# Substitutions in a minibinder against a DUF6927 domain-containing protein

The target is a DUF6927 domain-containing protein.

Target sequence: MGWMYTRKAKGETIREFFARELGFETEKRTVRLLDCAVVNLREAYLAFEDIDHTSGNRQVFAVVCLLHYQPNSYWNFGYKDMEESMGPCYYKCPERILKLLTPTTSEYALKWRKRCWEHIERRRSLPRLRKGDVVEFSQPIKFSDGSKVRGLKVLNSRKLLFEKPDGYGLFKLRKSTLERNSYRVVEEAA

Starting binder: GVLRVRARSLFELHEQAREIAEANPRDEVELEVEQDSPDASRRFSRRSSARVIRRGRDLDVFVER

Predicted structure:
């Protein structure tokens, strides 16, 4: 299953959108939002509860939202049920949401959940950066000036500013670059 | 043509869109959607339109009110 594209009003919250569009209770079925985590400007992850009152079966499943999909279009909002189909993978789902999900036999859902847990474990395994640390990347980082740099010294861990270990050159890295590349601390700050 | 479907939520619409796409040789199907009122004391429906576009094994559904 692919994406559901529709319109979310300016200023409307994700919870308000789903309350008017999806949340309902009937004598046979309840579908409701349990939790919502906005992880960046583009992505939110939700846990929905689906109760079949006839059988008593309860499922909790994940939904991924695109918060600014084609902002000038009528279809400025997208969401995808992560139980039901293939498609582009968004796998920054936080542990808080993943822990709410009930077991599934969907191969797609299992693969997606595995990718999300792998992302969490990768982020947890990365060394914390401190000013003065010298780090080494497993592969050289290519910069826009054509230079390839494997070793950098941390100037500011919050702003992600670095210099060459010899003190020349100022390098700004994106958080995504750090997350994609393996690195280790080869000299710790004193 | 336009197919008429009845769904109580967008999640139900997605479930039906999968069935429709699997049964339909065309890559694009237009739906007229009747959505039941959440008020159990009334039996009226809301109408909306949806386009279902098949891209390989993936389905995209575009909903307008």
């Amino acid at each position: 299953m692919g994406w559901m594209y529709t319109r979310k009003a300016k200023g409307e919250t994700i919870r308000e959108f789903f309350a008017r569009e999806l949340g309902f209770e009937t004598e046979k079925r309840t579908v409701r939002l349990l939790d919502c985590a906005v992880v960046n400007l583009r992505e939110a992850y939700l846990a929905f509860e689906d109760i079949d009152h006839t059988s008593g079966n309860r499922q909790v499943f994940a939904v991924v939202c695109l918060l600014h999909y084609q902002p000038n279009s009528y279809w400025n909002f997208g969401y995808k049920d992560m139980e039901e189909s293939m498609g582009p993978c968004y796998y920054k789902c936080p542990e808080r949401i993943l822990k709410l999900l009930t077991p599934t036999t969907s191969e797609y859902a299992l693969k997606w959940r595995k990718r999300c847990w792998e992302h969490i474990e990768r982020r947890r395994s990365l060394p914390r950066l401190r000013k003065g640390d010298v780090v080494e990347f497993s592969q050289p980082i290519k910069f826009s000036d054509g230079s390839k740099v494997r070793g950098l010294k941390v100037l500011n861990s919050r702003k992600l500013l670095f210099e060459k270990p010899d003190g020349y050159g100022l390098f700004k890295l994106r958080k995504s670059t750090l997350e994609r590349n393996s690195y280790r601390v080869v000299e710790e700050a004193a | 043509g336009v197919l008429r479907v009845r769904a109580r939520s967008l999640f139900e619409l997605h479930e039906q869109a999968r069935e429709i796409a699997e049964a339909n040789p065309r890559d694009e199907v237009e739906l007229e959607v009747e959505q039941d009122s959440p008020d159990a004391s009334r039996r009226f429906s809301r109408r909306s339109s949806a386009r279902v576009i098949r891209r390989g094994r993936d389905l995209d559904v575009f909903v307008e009110r």

All structures and effects on binding described here are computed, not measured.

## Trial 1

F11N+H14F+E15S alters helix 1 of the starting binder, which has no reliable placement on the target and so no assignable contacts. The variant is inferior by the score. It also lacks a dependable pose, leaving the difference unexplained.

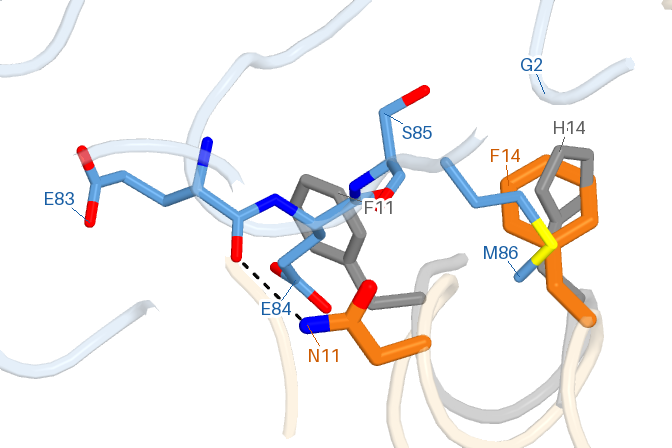
F11N and H14F near target E84, S85 and M86, with the old binder superposed on the new pose (old side chains gray, new orange, target residues blue). Only one of the repeated predictions is pictured each time, with dashes for its possible hydrogen bonds; the text follows the consensus of the predictions, so the two can differ.

## Trial 2

F62Y+E64R changes two strand 4 residues, neither with defined contacts. Predicted binding is stronger, and the variant becomes the incumbent. A pose emerges in which Y62 packs against target Y5 and W75, and R64 against target Y74. Both a tyrosine ring and arginine's flat guanidinium suit aromatic surfaces, though their contributions cannot be separated.

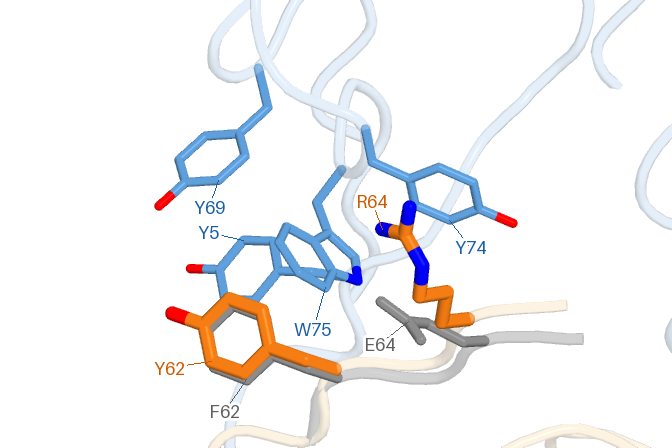
F62Y and E64R with target Y5, Y74 and W75.

## Trial 3

R4H+R8Y+F11I replaces R4 in strand 1, which has no persistent contact; loop residue R8, which grazes target F24 and T26; and F11 in helix 1, which rests on target L22 and F61. The combination is superior by the score and is retained.

Y8 now packs on F24 and T26, I11 keeps the same partners, and H4 stays clear. Binder S9 gains a hydrogen bond to the target L22 backbone, and the binder L10 backbone gains one to target Y79. The aromatic Y8 and smaller I11 may together seat this segment more closely.

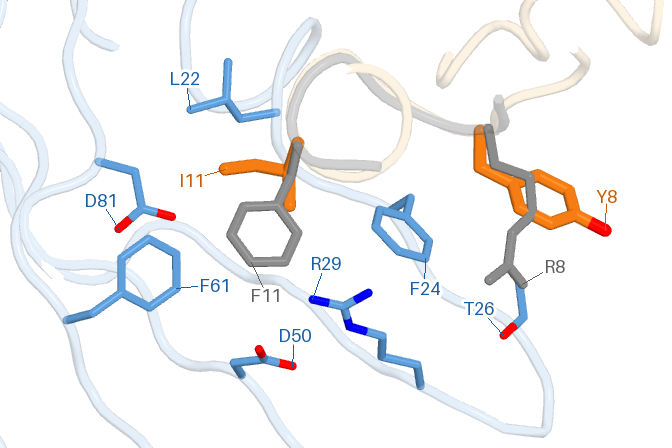
F11I and R8Y with target L22, F24, T26 and F61.

## Trial 4

V61L+R64S targets strand 4, where V61 forms backbone hydrogen bonds with target W3 and Y5 and packs on M4, while R64 lies against target Y74 and W75. Predicted binding is weaker. L61 preserves valine's contacts, but S64 reaches only Y74. The lost tryptophan contact or leucine's lower strand preference could be responsible.

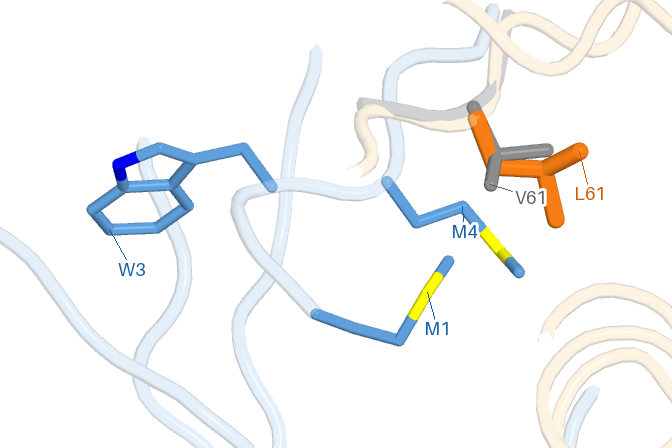
V61L with target M1, W3 and M4.

## Trial 5

V61A+Y62A shortens two strand 4 side chains that cover target M4 and target Y5 and W75, respectively. The variant is far inferior by the score. No reliable pose remains, suggesting that strand pairing needs support from side-chain packing.

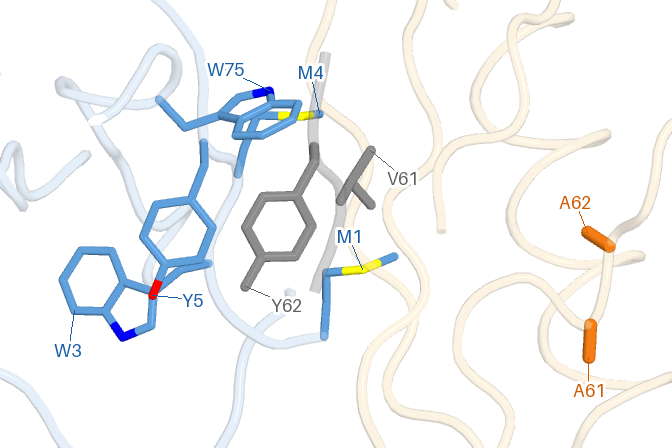
V61A and Y62A, superposed on the earlier pose, with target M4, Y5 and W75.

## Trial 6

D60Y+Y62V also falls in strand 4. D60 hydrogen-bonds to the target W3 backbone and touches Y5, and Y62 contacts target Y5 and W75. Predicted binding is much weaker. The model cannot place the binder with confidence, plausibly because it loses the aspartate's hydrogen bond, the ring at 62, or both.

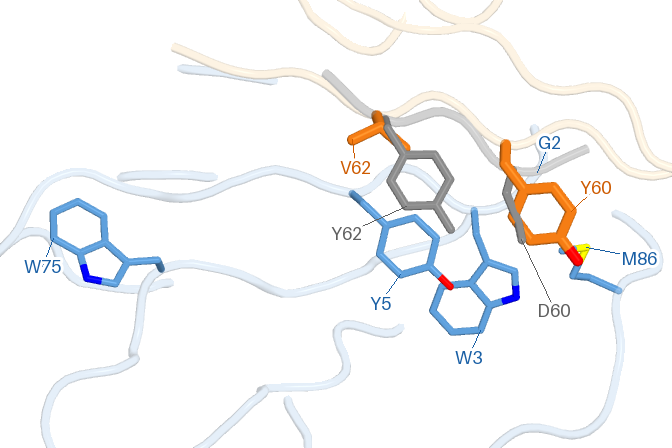
D60Y and Y62V with target W3, Y5 and W75.

## Trial 7

L10F+V63L enlarges two hydrophobic residues. L10 in helix 1 packs on target E21 and Y79 and hydrogen-bonds to both through its backbone, while the V63 backbone in strand 4 bonds to target Y5 and W75. By the score, the pair is inferior.

F10 keeps the E21 bond but packs on target M4 instead, losing Y79. L63 retains its bonds and adds target T6. The new packing apparently fails to repay what is lost.

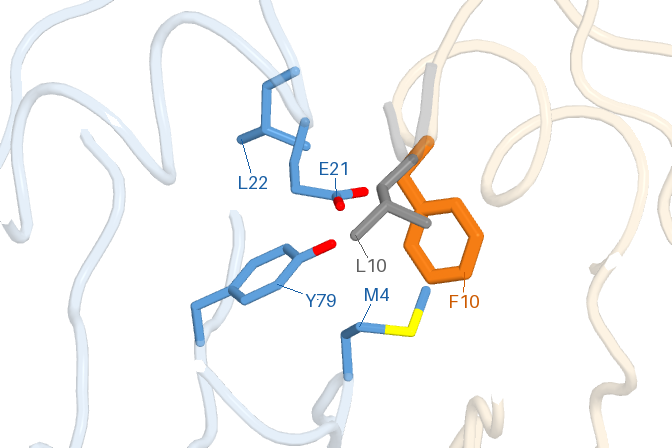
L10F with target M4, E21 and Y79.

## Trial 8

V61I adds one carbon to the strand 4 residue that pairs with target W3 and Y5 and packs on M4. Predicted binding strengthens, and I61 is carried forward. Its partners are unchanged, although binder L59 no longer packs on target M1. Isoleucine may cover M4 more fully while keeping the β-branching that favors a strand.

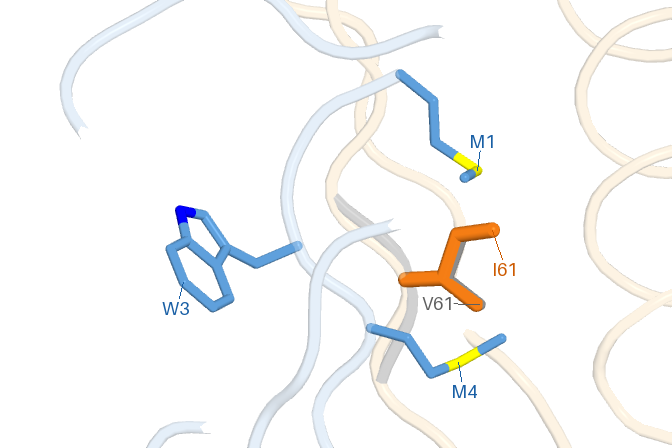
V61I with target M1, W3 and M4.

## Trial 9

R65P replaces the C-terminal residue, which forms a salt bridge with target E21 and a backbone hydrogen bond to target Y74. This single substitution is far inferior by the score. P65 merely packs on Y74, and binder L59 regains target M1. Proline has neither a charged side chain nor an amide hydrogen, which probably explains the loss of both polar contacts.

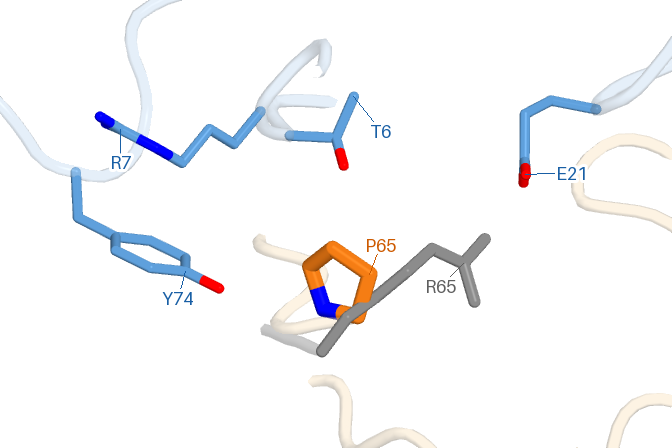
R65P with target E21 and Y74.

## Trial 10

R18Q neutralizes a helix 1 residue that forms a salt bridge with target E84. The result is weaker predicted binding. Q18 only brushes target M1, so the charge pair appears to contribute.

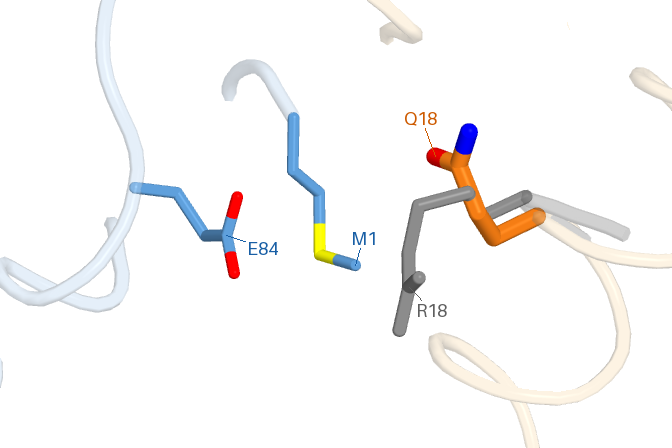
R18Q with target M1 and E84.

## Trial 11

I61M+V63Q+R65L spans the binder's C-terminal segment. I61 and V63 pair with the target's W3–Y5 strand and pack on M4, while R65 engages target E21 and Y74. Predicted binding becomes far weaker. No credible pose survives, perhaps because two β-branched residues and a salt bridge disappear together.

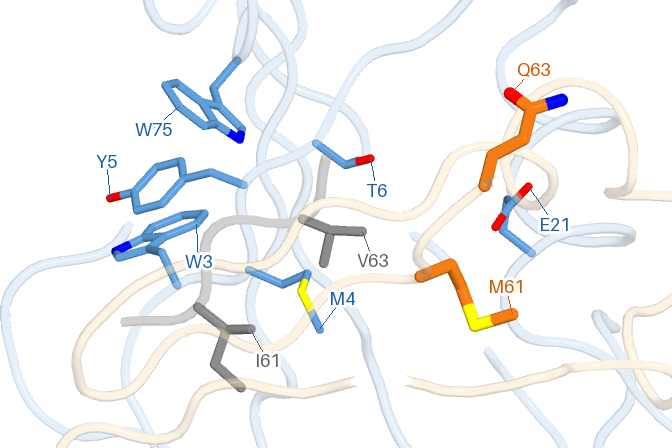
V63Q and I61M, superposed on the earlier pose, with target W3, M4 and Y5.

## Trial 12

Y8R+D58E+D60K changes the loop tyrosine lying on target F24 and T26, along with two strand 4 aspartates. D58 contacts target M1, G2 and M86, hydrogen-bonding to the M86 backbone, and D60 bonds to the target W3 backbone and touches Y5. The score rates the variant inferior.

R8 keeps only T26, E58 just grazes W3, and K60 keeps only Y5. Short carboxylates may fit these backbone groups best, but the lost F24 packing could matter too.

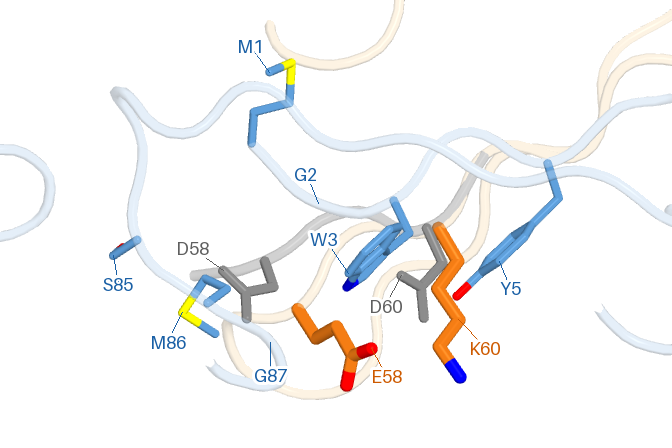
D58E and D60K with target M1, G2, W3, Y5 and M86.

## Trial 13

Y8S+L59I+Y62R replaces the tyrosines covering target F24 and T26 and target Y5 and W75, plus strand 4 residue L59, whose backbone pairs with target G2. Much weaker binding is predicted. The pose becomes uncertain, more plausibly from removing two aromatic rings than from the conservative change at 59.

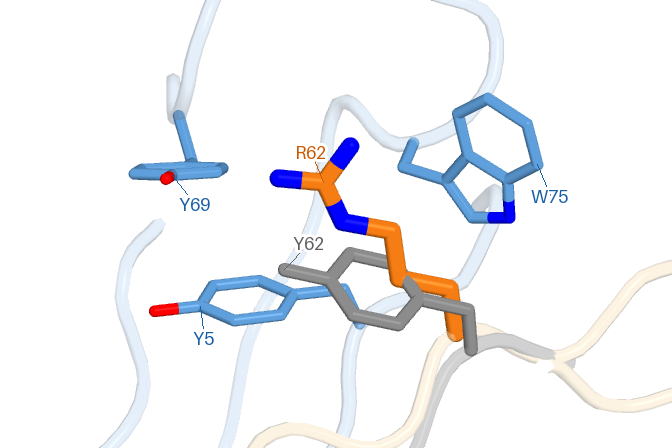
Y62R with target Y5, Y69 and W75.

## Trial 14

H14R+A21M alters helix 1, where H14 packs on target M1 and M4 and A21 makes no lasting contact. The variant is superior by the score and replaces the incumbent. R14 keeps M4 and adds a salt bridge to target E84, which binder R18 also engages. That bridge is the likelier cause, although M21, still off the interface, could help the helix.

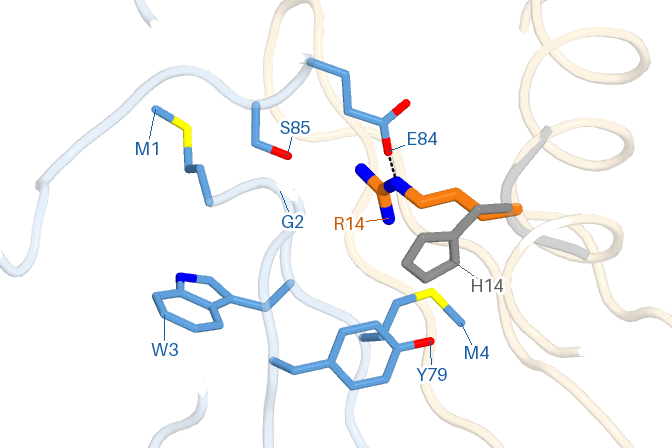
H14R with target M1, M4 and E84.

## Trial 15

L3P+F44S changes a strand 1 residue and a loop residue, neither in steady contact with the target. The pair proves far inferior by the score. The binder loses its defined pose, which interface contacts do not explain. A proline within a strand, or the loss of a large hydrophobic side chain, may disturb the fold.

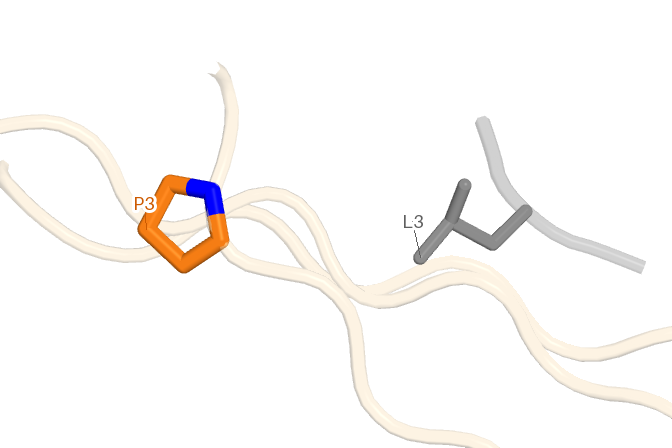
L3P superposed on the earlier pose, with no target residue near enough to draw.

## Trial 16

P38A+L59I replaces a loop proline resting on target F24 and a strand 4 leucine in marginal contact with target G2 and W3. Predicted binding is essentially unchanged, and the incumbent stands. A38 skims target F24, E25 and T26, while I59 forms a backbone hydrogen bond with G2. The effects may be small or may cancel.

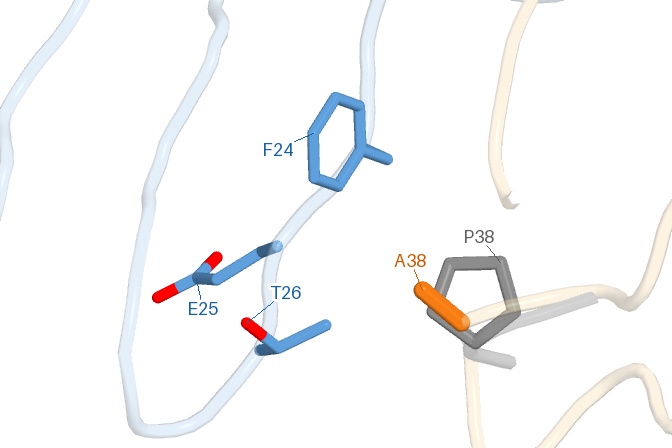
P38A with target F24, E25 and T26.

## Final design and target preferences

The best design, from trial 14, carries R4H+R8Y+F11I+H14R+A21M+V61I+F62Y+E64R. Its predicted binding is far stronger than that of the start, and its interface is modelled with confidence.

Final binder: GVLHVRAYSLIELREQAREIMEANPRDEVELEVEQDSPDASRRFSRRSSARVIRRGRDLDIYVRR

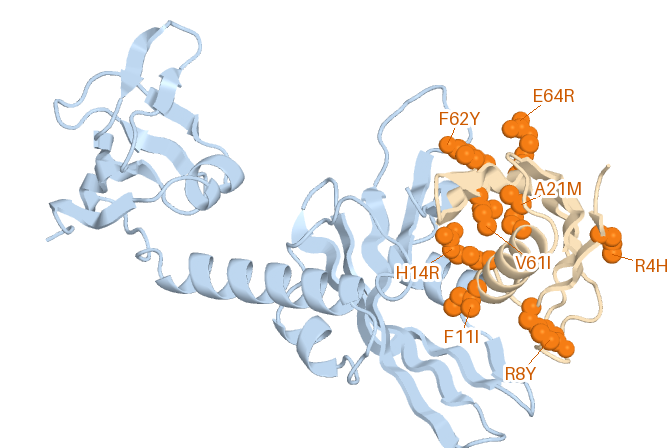
The final complex, with the target pale blue, the binder pale orange and side chains that differ from the start as orange spheres.

The predictions favor a binder strand paired with target W3–Y5. This strand does best with aspartates at 58 and 60, β-branched residues at 61 and 63 (isoleucine at 61, over target M4), tyrosine at 62 against target Y5 and W75, and arginine at 64 against target Y74.

Alongside it, they favor an aromatic residue at binder position 8 on target F24 and T26, leucine at 10 against target Y79, and isoleucine at 11 against target L22. Arginines at 14 and 18 complement target E84, and arginine at 65 complements target E21 despite the nearby like charge of target R20. Binder E15 and R46 also form salt bridges, with target R29 and E21 respectively, but are not tested individually.

The predictions disfavor proline at 65 and neutralizing R18, both shown by single substitutions. Combined substitutions also argue against removing the ring at 62, enlarging L10, replacing the strand's aspartates, or disrupting residues likely to support the binder's fold.